# Reading a minibinder's interface with SsrA-binding protein

The target is bacterial SsrA-binding protein: MKPVTTNRRARHDHEILETYEAGMVLVGSEVKSLRDGQANLKDSYATVRDGELWLIGCHIAPYAFSRLGGHEPERERKLLLHRREIDRVASKLAEKGLTLVPLRIYFKGGKAKIELGLGRGKRTYDKRQSLKAKEQKREMDRAMRHRGRQ

The starting minibinder has 63 residues: MTLDEKLEAFEDFRFAVEKKAEETGDPKWIELYKKVHREYSKFYAYVNGVPFTPEYDKLIKNQ

A model of the two together, with the target as the first chain:
């Protein structure tokens, strides 16, 4: 196992209840950047959408030699788990206060792996913060209605 | 060789071609790198059990 990056803030800010190891759907330029340790998991999270697991907000640095091709640094990336594990995670994430946060990325041989923590925020609950989150969600939902769906 | 060992060997080959393309700036080496980089992405997906969907094909082609 060869480490790439660690999300130190995630373990500090969350009580981790369970962990999962997922594969990552990547292109060659992303694998190159990960081998060089050029990834940032800060403020990223994983979510289940249409029965698939997605990594949101992870930055993988673009490849510097741009004529050789590249990738969008913060593109949403599909993660690989068994169907039963995705269903289990989706059920758990339906519970209030739970989130799925990436903990670290590493290589097992030629395959990139990501460790995900199912966790609960440690010190973020009060009524004002909860109301703020609800207001932000309503604003996002309103914006989604104004933008057409694909 | 296992698929995982083949993937690591292919990654090493890709890095070697990349190095030559960077060192020389030679259009032949750059064109070879583009092909190798693309084929590596396909093999990576194969080893990881990723279906070759039109969406994934687009992702590879934008490299």

The site centres on the target's Met24 to Arg35, where a loop runs into a helix bearing Gly28, Lys32 and Arg35. It is flanked by the target's Gly109–Gly110 loop and a patch formed by its Tyr63, Phe65 and Leu68. The binder covers this surface with three helices.

All structures and binding effects here are computed, and none has been measured. Each mutant is made from, and compared with, the best design so far, called the reference.

## Helix 1 and the central surface

Q: What do Glu8Gln and Glu11Lys do to the binder?

A: They are predicted to impair binding. In the reference, Glu8 rests against target Gly109 and Glu11 forms a salt bridge with target Arg35. The mutant cannot be placed reliably, so its contacts are unknown. Lysine may repel Arg35, but the replacements are not tested separately.

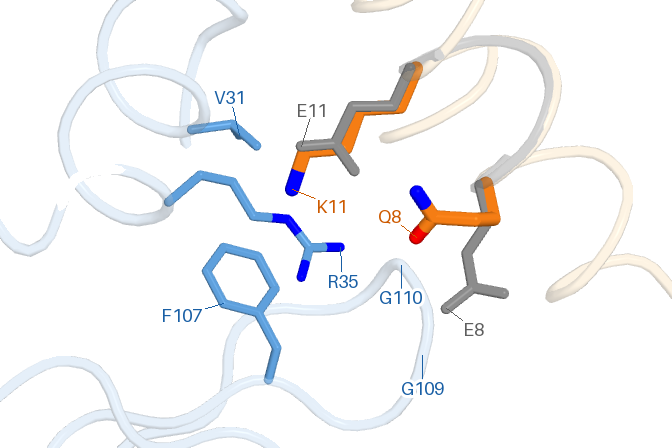
Glu11Lys and Glu8Gln are overlaid on the reference pose near target Arg35 and Gly109, with old side chains gray, new ones orange and target residues blue. Throughout, dashed lines are the polar contacts of just the one model drawn; a bond that most other predictions lack is treated as absent in the text.

Q: How about Glu11Tyr, Tyr44Asp and Asn62Thr?

A: This mutant ranks worse, and its pose is uncertain. Tyr44, on helix 2, normally lies against target Leu26 and Val31 and hydrogen-bonds to the backbone of Met24 and Ala112. A short, charged aspartate plausibly suits that greasy spot poorly. However, the Glu11 salt bridge also goes, as does Asn62, which grazes target Gly70.

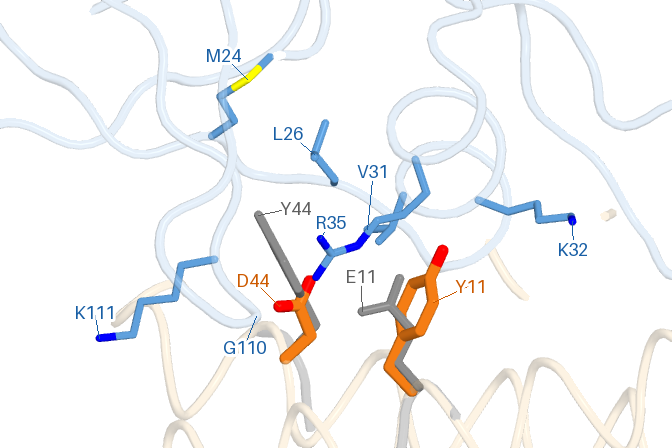
Tyr44Asp and Glu11Tyr are overlaid on the reference pose beside target Leu26, Val31 and Arg35.

Q: What if Tyr44Met is paired with Gln63Phe?

A: The result is a predicted loss, with no dependable pose. Methionine is hydrophobic but lacks tyrosine's ring and hydroxyl. That may matter, though replacing the binder's Gln63, which touches target Val27, could contribute too.

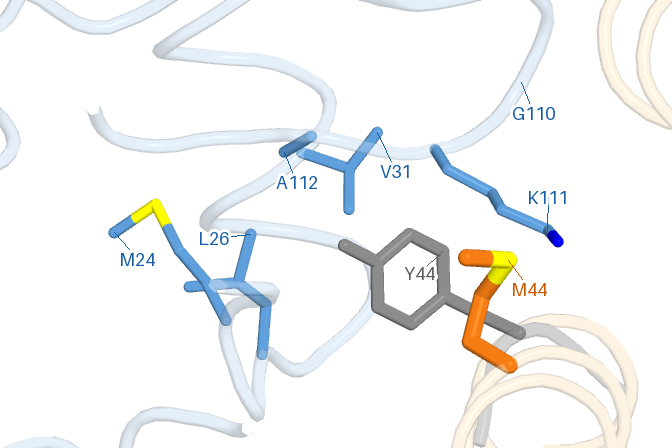
Tyr44Met is overlaid on the reference pose among target Met24, Leu26, Val31 and Ala112.

## Helix 2 and the flanks

Q: How do Ile30Tyr, Tyr33Leu and Val47Tyr fare?

A: The mutant ranks about the same and is not kept. Binder positions 30 and 33 still meet target Leu68, although Leu33 no longer reaches target Tyr63. Tyr47 stays against target Lys111 and adds a hydrogen bond to the Gly109 backbone. Gains and losses may simply cancel.

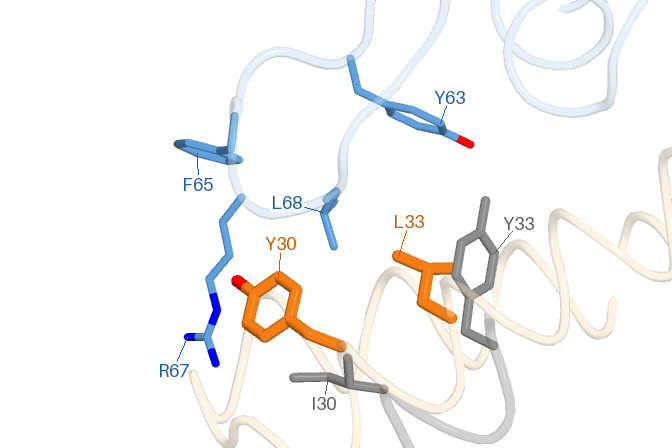
Ile30Tyr and Tyr33Leu are shown beside target Tyr63, Phe65 and Leu68.

Q: What follows from Tyr44Val with Asn48Trp?

A: The pair is computed to be unfavorable, and no reliable arrangement emerges. Valine probably cannot span the space Tyr44 fills, while tryptophan may crowd the place where Asn48 meets target Leu80. Either could be responsible.

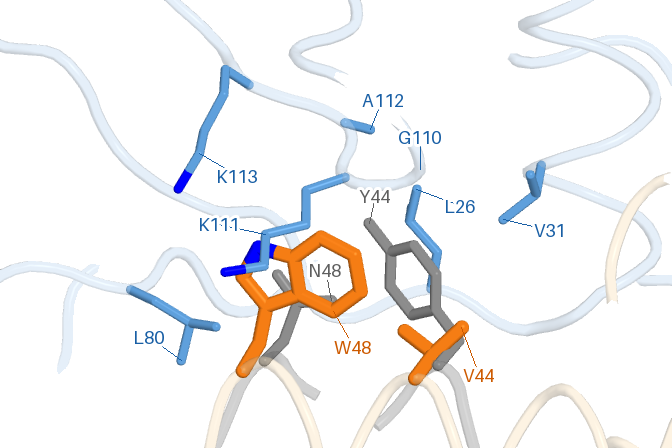
Tyr44Val and Asn48Trp are overlaid on the reference pose near target Leu26, Val31 and Leu80.

Q: And Asp4Leu with Ala21Ile, at opposite ends of helix 1?

A: This mutant ranks lower. In the reference, Asp4 touches target Gly109 and hydrogen-bonds to the Gly110 backbone, while Ala21 just brushes target Phe65. Without a trustworthy mutant pose, the contacts do not settle the cause.

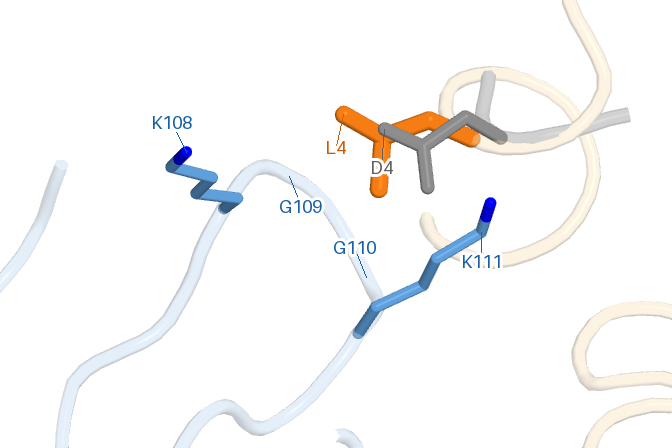
Asp4Leu is overlaid on the reference pose beside target Gly109 and Gly110.

## Around the target's Gly28 helix and Leu80

Q: What happens with Glu11Met, His37Glu and Ala45Leu?

A: A large predicted gain makes this the new reference. Met11 trades the salt bridge for packing against target Val31, Lys32 and Arg35; the last two have long hydrocarbon stems that can accommodate a nonpolar neighbour. Position 37 leaves target Gly28 and Ser29 to form a salt bridge with Lys32, and Leu45 comes into light contact with target Val25. The binder's Arg14 also ends up near the like charge of target Lys32. No replacement can claim the gain alone.

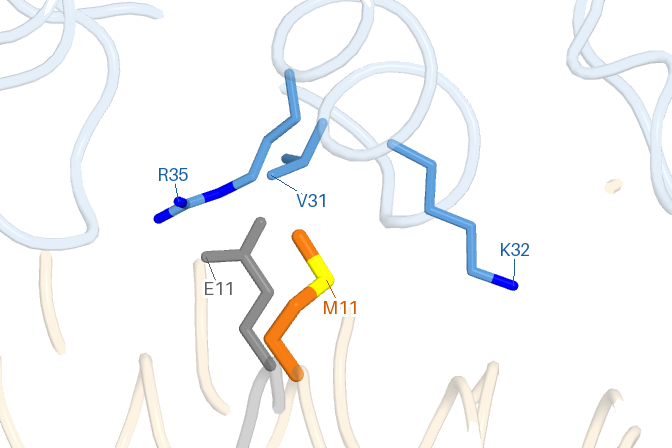
Glu11Met is shown with target Val31, Lys32 and Arg35.

Q: What does Asn48Tyr do by itself?

A: It is predicted to impair binding severely. Asn48 fits against target Leu80 and Lys111, whereas the mutant has no credible pose. A bulky ring may not fit here, which would agree with the earlier Trp48 mutant.

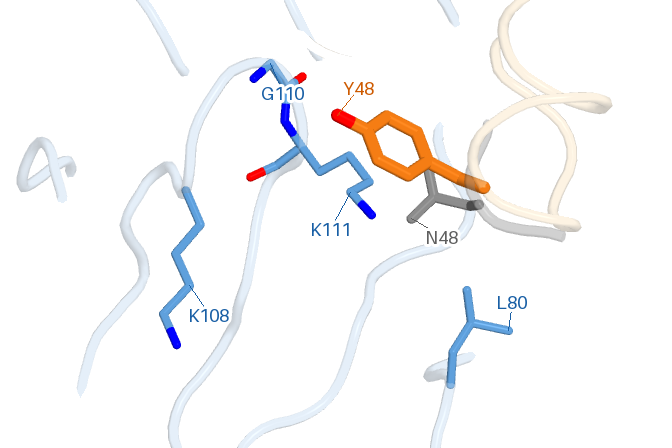
Asn48Tyr is overlaid on the reference pose near target Leu80 and Lys111.

Q: And Arg14Phe by itself?

A: It ranks far better and becomes the reference. Arg14 hydrogen-bonds to the backbone of target Gly28 but holds a positive charge near Lys32. Phe14 keeps only the packing on Gly28, whose lack of a side chain lets a flat ring approach closely. That fit and relief from repulsion probably explain the gain. Meanwhile, binder Glu18 gains packing against target Lys32 and Leu68, and binder Glu37 loses its salt bridge.

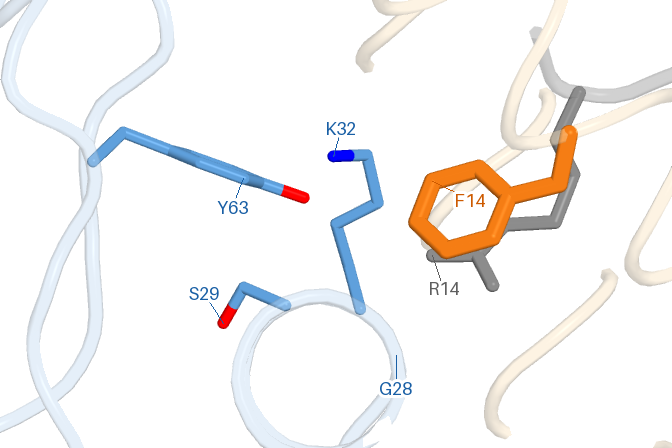
Arg14Phe is shown with target Gly28, Ser29, Lys32 and Tyr63.

Q: Where do Leu7Tyr and Tyr40Val leave the design?

A: They bring a large predicted loss. Tyr7 still meets target Gly110, but the binder's Asp4 and Glu8 lose contacts with that loop. Val40 retains target Gly28 and falls short of Val31. Crowding at the loop, thinner central packing, or both may be to blame.

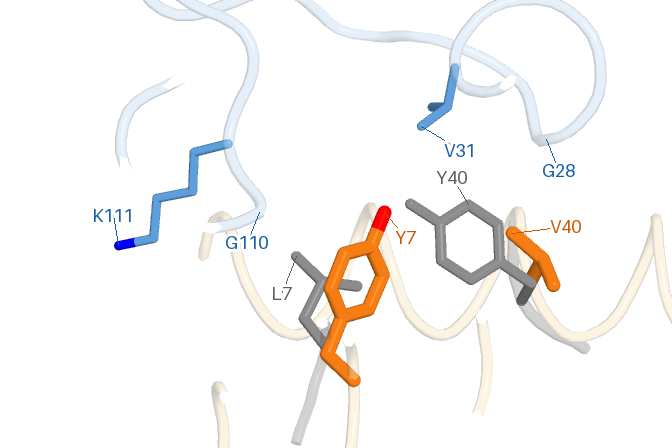
Tyr40Val and Leu7Tyr are shown with target Gly28, Val31 and Gly110.

Q: What of Glu8Ile with Glu37His, which restores the starting histidine?

A: The pair is predicted to improve binding and is carried forward. Ile8 lies against target Gly109 and Gly110 without glutamate's backbone hydrogen bond. His37 keeps the hydrogen bonds that Glu37 now makes to the backbone of target Gly28 and Ser29, and extends its packing to Ser29. These backbone-rich surfaces may prefer uncharged partners, though the effects cannot be separated.

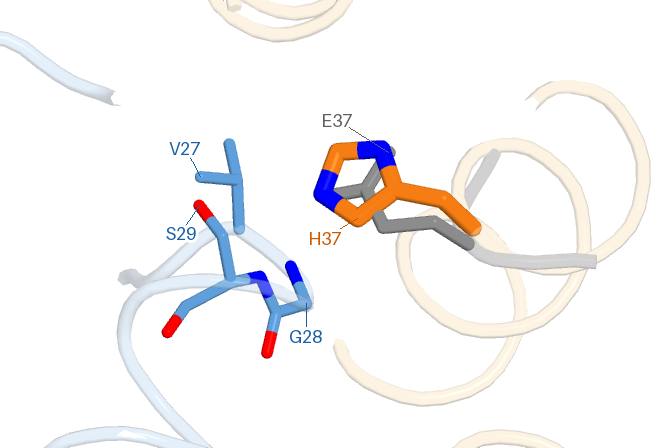
Glu37His is shown beside target Val27, Gly28 and Ser29.

## Helix 3 and the aromatic centre

Q: Does Lys61Glu, on helix 3, alter the ranking?

A: The ranking is essentially unchanged, so Lys61 stays. Neither side chain makes lasting contact with the target, which probably explains why the charge reversal is tolerated.

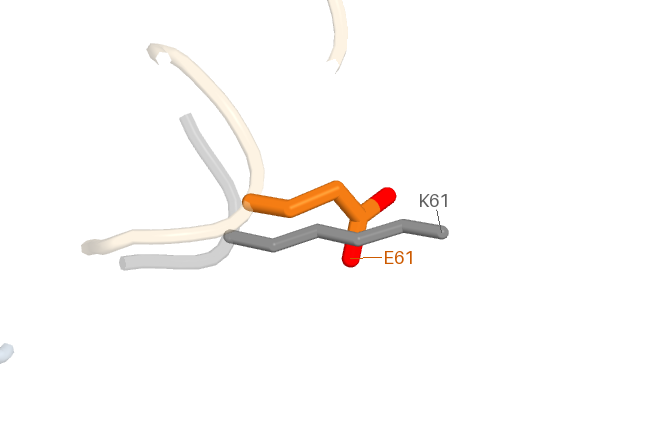
Lys61Glu is shown, with no target residue near enough to draw.

Q: How does the binder respond to Phe14Glu, Tyr44Phe and Leu59Tyr?

A: It ranks far lower and cannot be positioned with confidence. Glu14 removes the ring over target Gly28, Phe44 lacks the hydroxyl for bonding to the target's Ala112 backbone, and Tyr59 enlarges a residue resting on target Arg75. The cost of losing the hydroxyl alone therefore remains unknown.

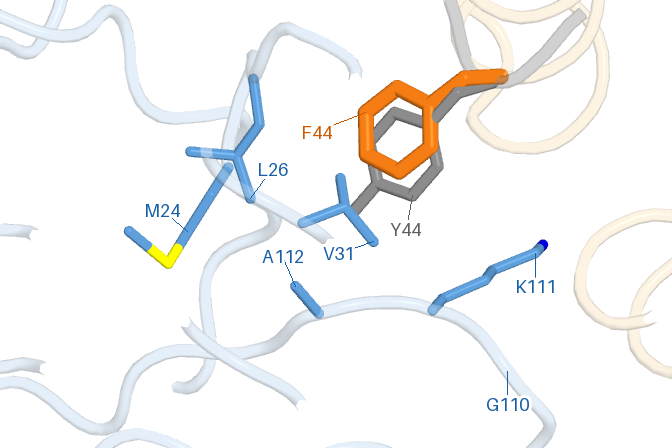
Tyr44Phe is shown among target Leu26, Val31 and Ala112.

## The ends of helix 1

Q: What is the effect of Ala21Glu?

A: It is computed to be unfavorable. Ala21 skims target Leu68, whereas Glu21 skims Phe65, and binder Glu18 loses its packing on target Leu68. A larger side chain may disturb this edge, consistent with the earlier Ile21 mutant, but such faint contacts explain little.

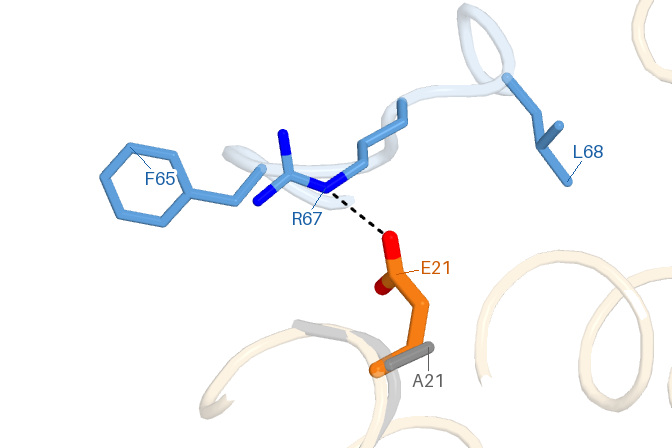
Ala21Glu is shown near target Phe65, Arg67 and Leu68.

Q: What comes of Asp4Arg, Phe15Leu and Asn62Met together?

A: They rank worse. Arg4 loses the hydrogen bond to target Gly110, Leu15 keeps target Lys32 but loses Arg35, and Met62 only grazes target Gly69 and Gly70. A new salt bridge from binder Asp12 to target Arg35 does not compensate. Reduced packing at position 15 is one possible cause.

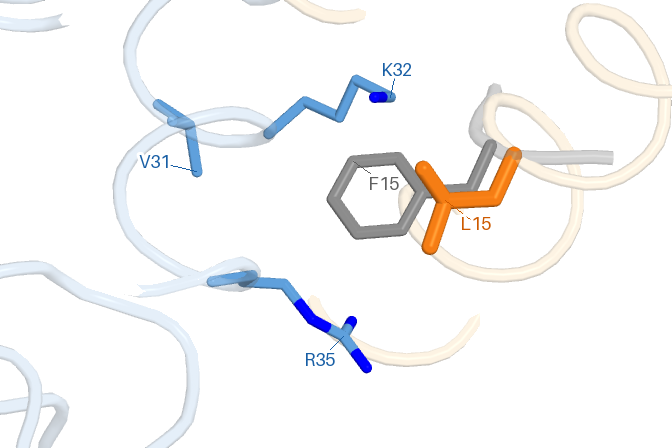
Phe15Leu is shown with target Val31, Lys32 and Arg35.

Q: What about Asp4Gln alone?

A: It is predicted to be about neutral, and Asp4 stays. Gln4 touches target Gly109 but drops the hydrogen bond to Gly110, suggesting that this bond contributes little.

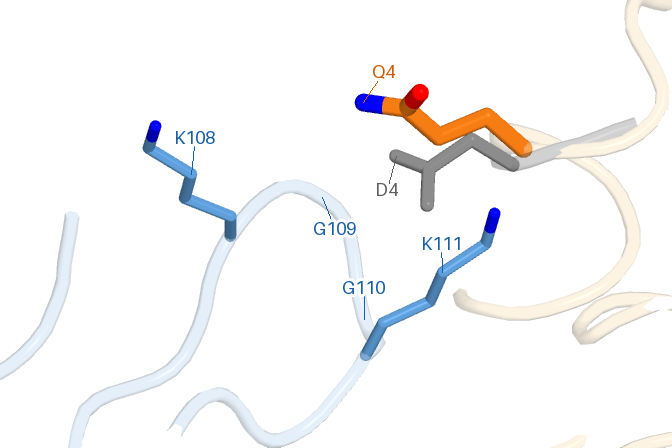
Asp4Gln is shown beside target Gly109 and Gly110.

Q: How does Gly25Tyr fare in the binder loop after helix 1?

A: It ranks about level with the reference and is not adopted. Glycine scarcely reaches target Arg67, while tyrosine lies against Phe65 and Arg67. Added contact at the rim need not bring a predicted gain.

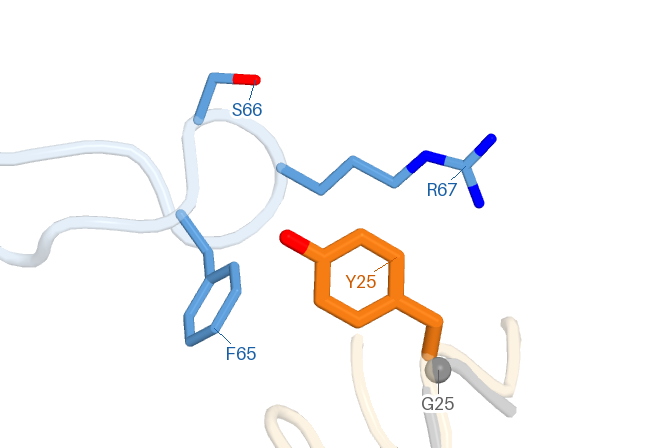
Gly25Tyr is shown with target Phe65, Ser66 and Arg67.

## The whole interface

The best design ranks far better than the start and carries Glu8Ile, Glu11Met, Arg14Phe and Ala45Leu: MTLDEKLIAFMDFFFAVEKKAEETGDPKWIELYKKVHREYSKFYLYVNGVPFTPEYDKLIKNQ

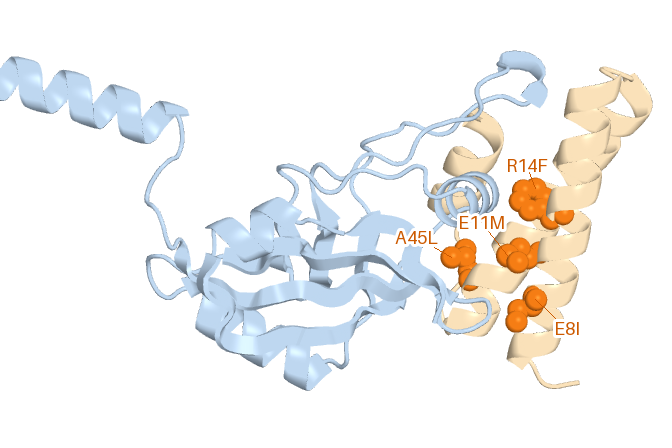
The final complex is shown with the target pale blue, the binder pale orange and side chains that differ from the start as orange spheres.

In this confidently modelled interface, the predictions favor a largely nonpolar face on binder helix 1. Leu7 and Ile8 meet the target's Gly109–Gly110 loop, Met11 and Phe15 lie along target Arg35, and Phe14 covers target Gly28. Of the retained replacements, only Arg14Phe shows its benefit in isolation. Charge still has a place where binder Glu18 pairs with target Lys32.

On helix 2, they favor side chains that pack closely or hydrogen-bond to exposed backbone: His37, Tyr40 and Ser41 around target Gly28, and Tyr44 against target Leu26, Val31 and Ala112. Every mutant replacing Tyr40 or Tyr44 ranks lower, although each carries other replacements too.

The predictions argue against charge at binder position 14, a bulky ring at 48 and glutamate at 21. Adding a ring at 25 or reversing the charge at 61 makes little computed difference.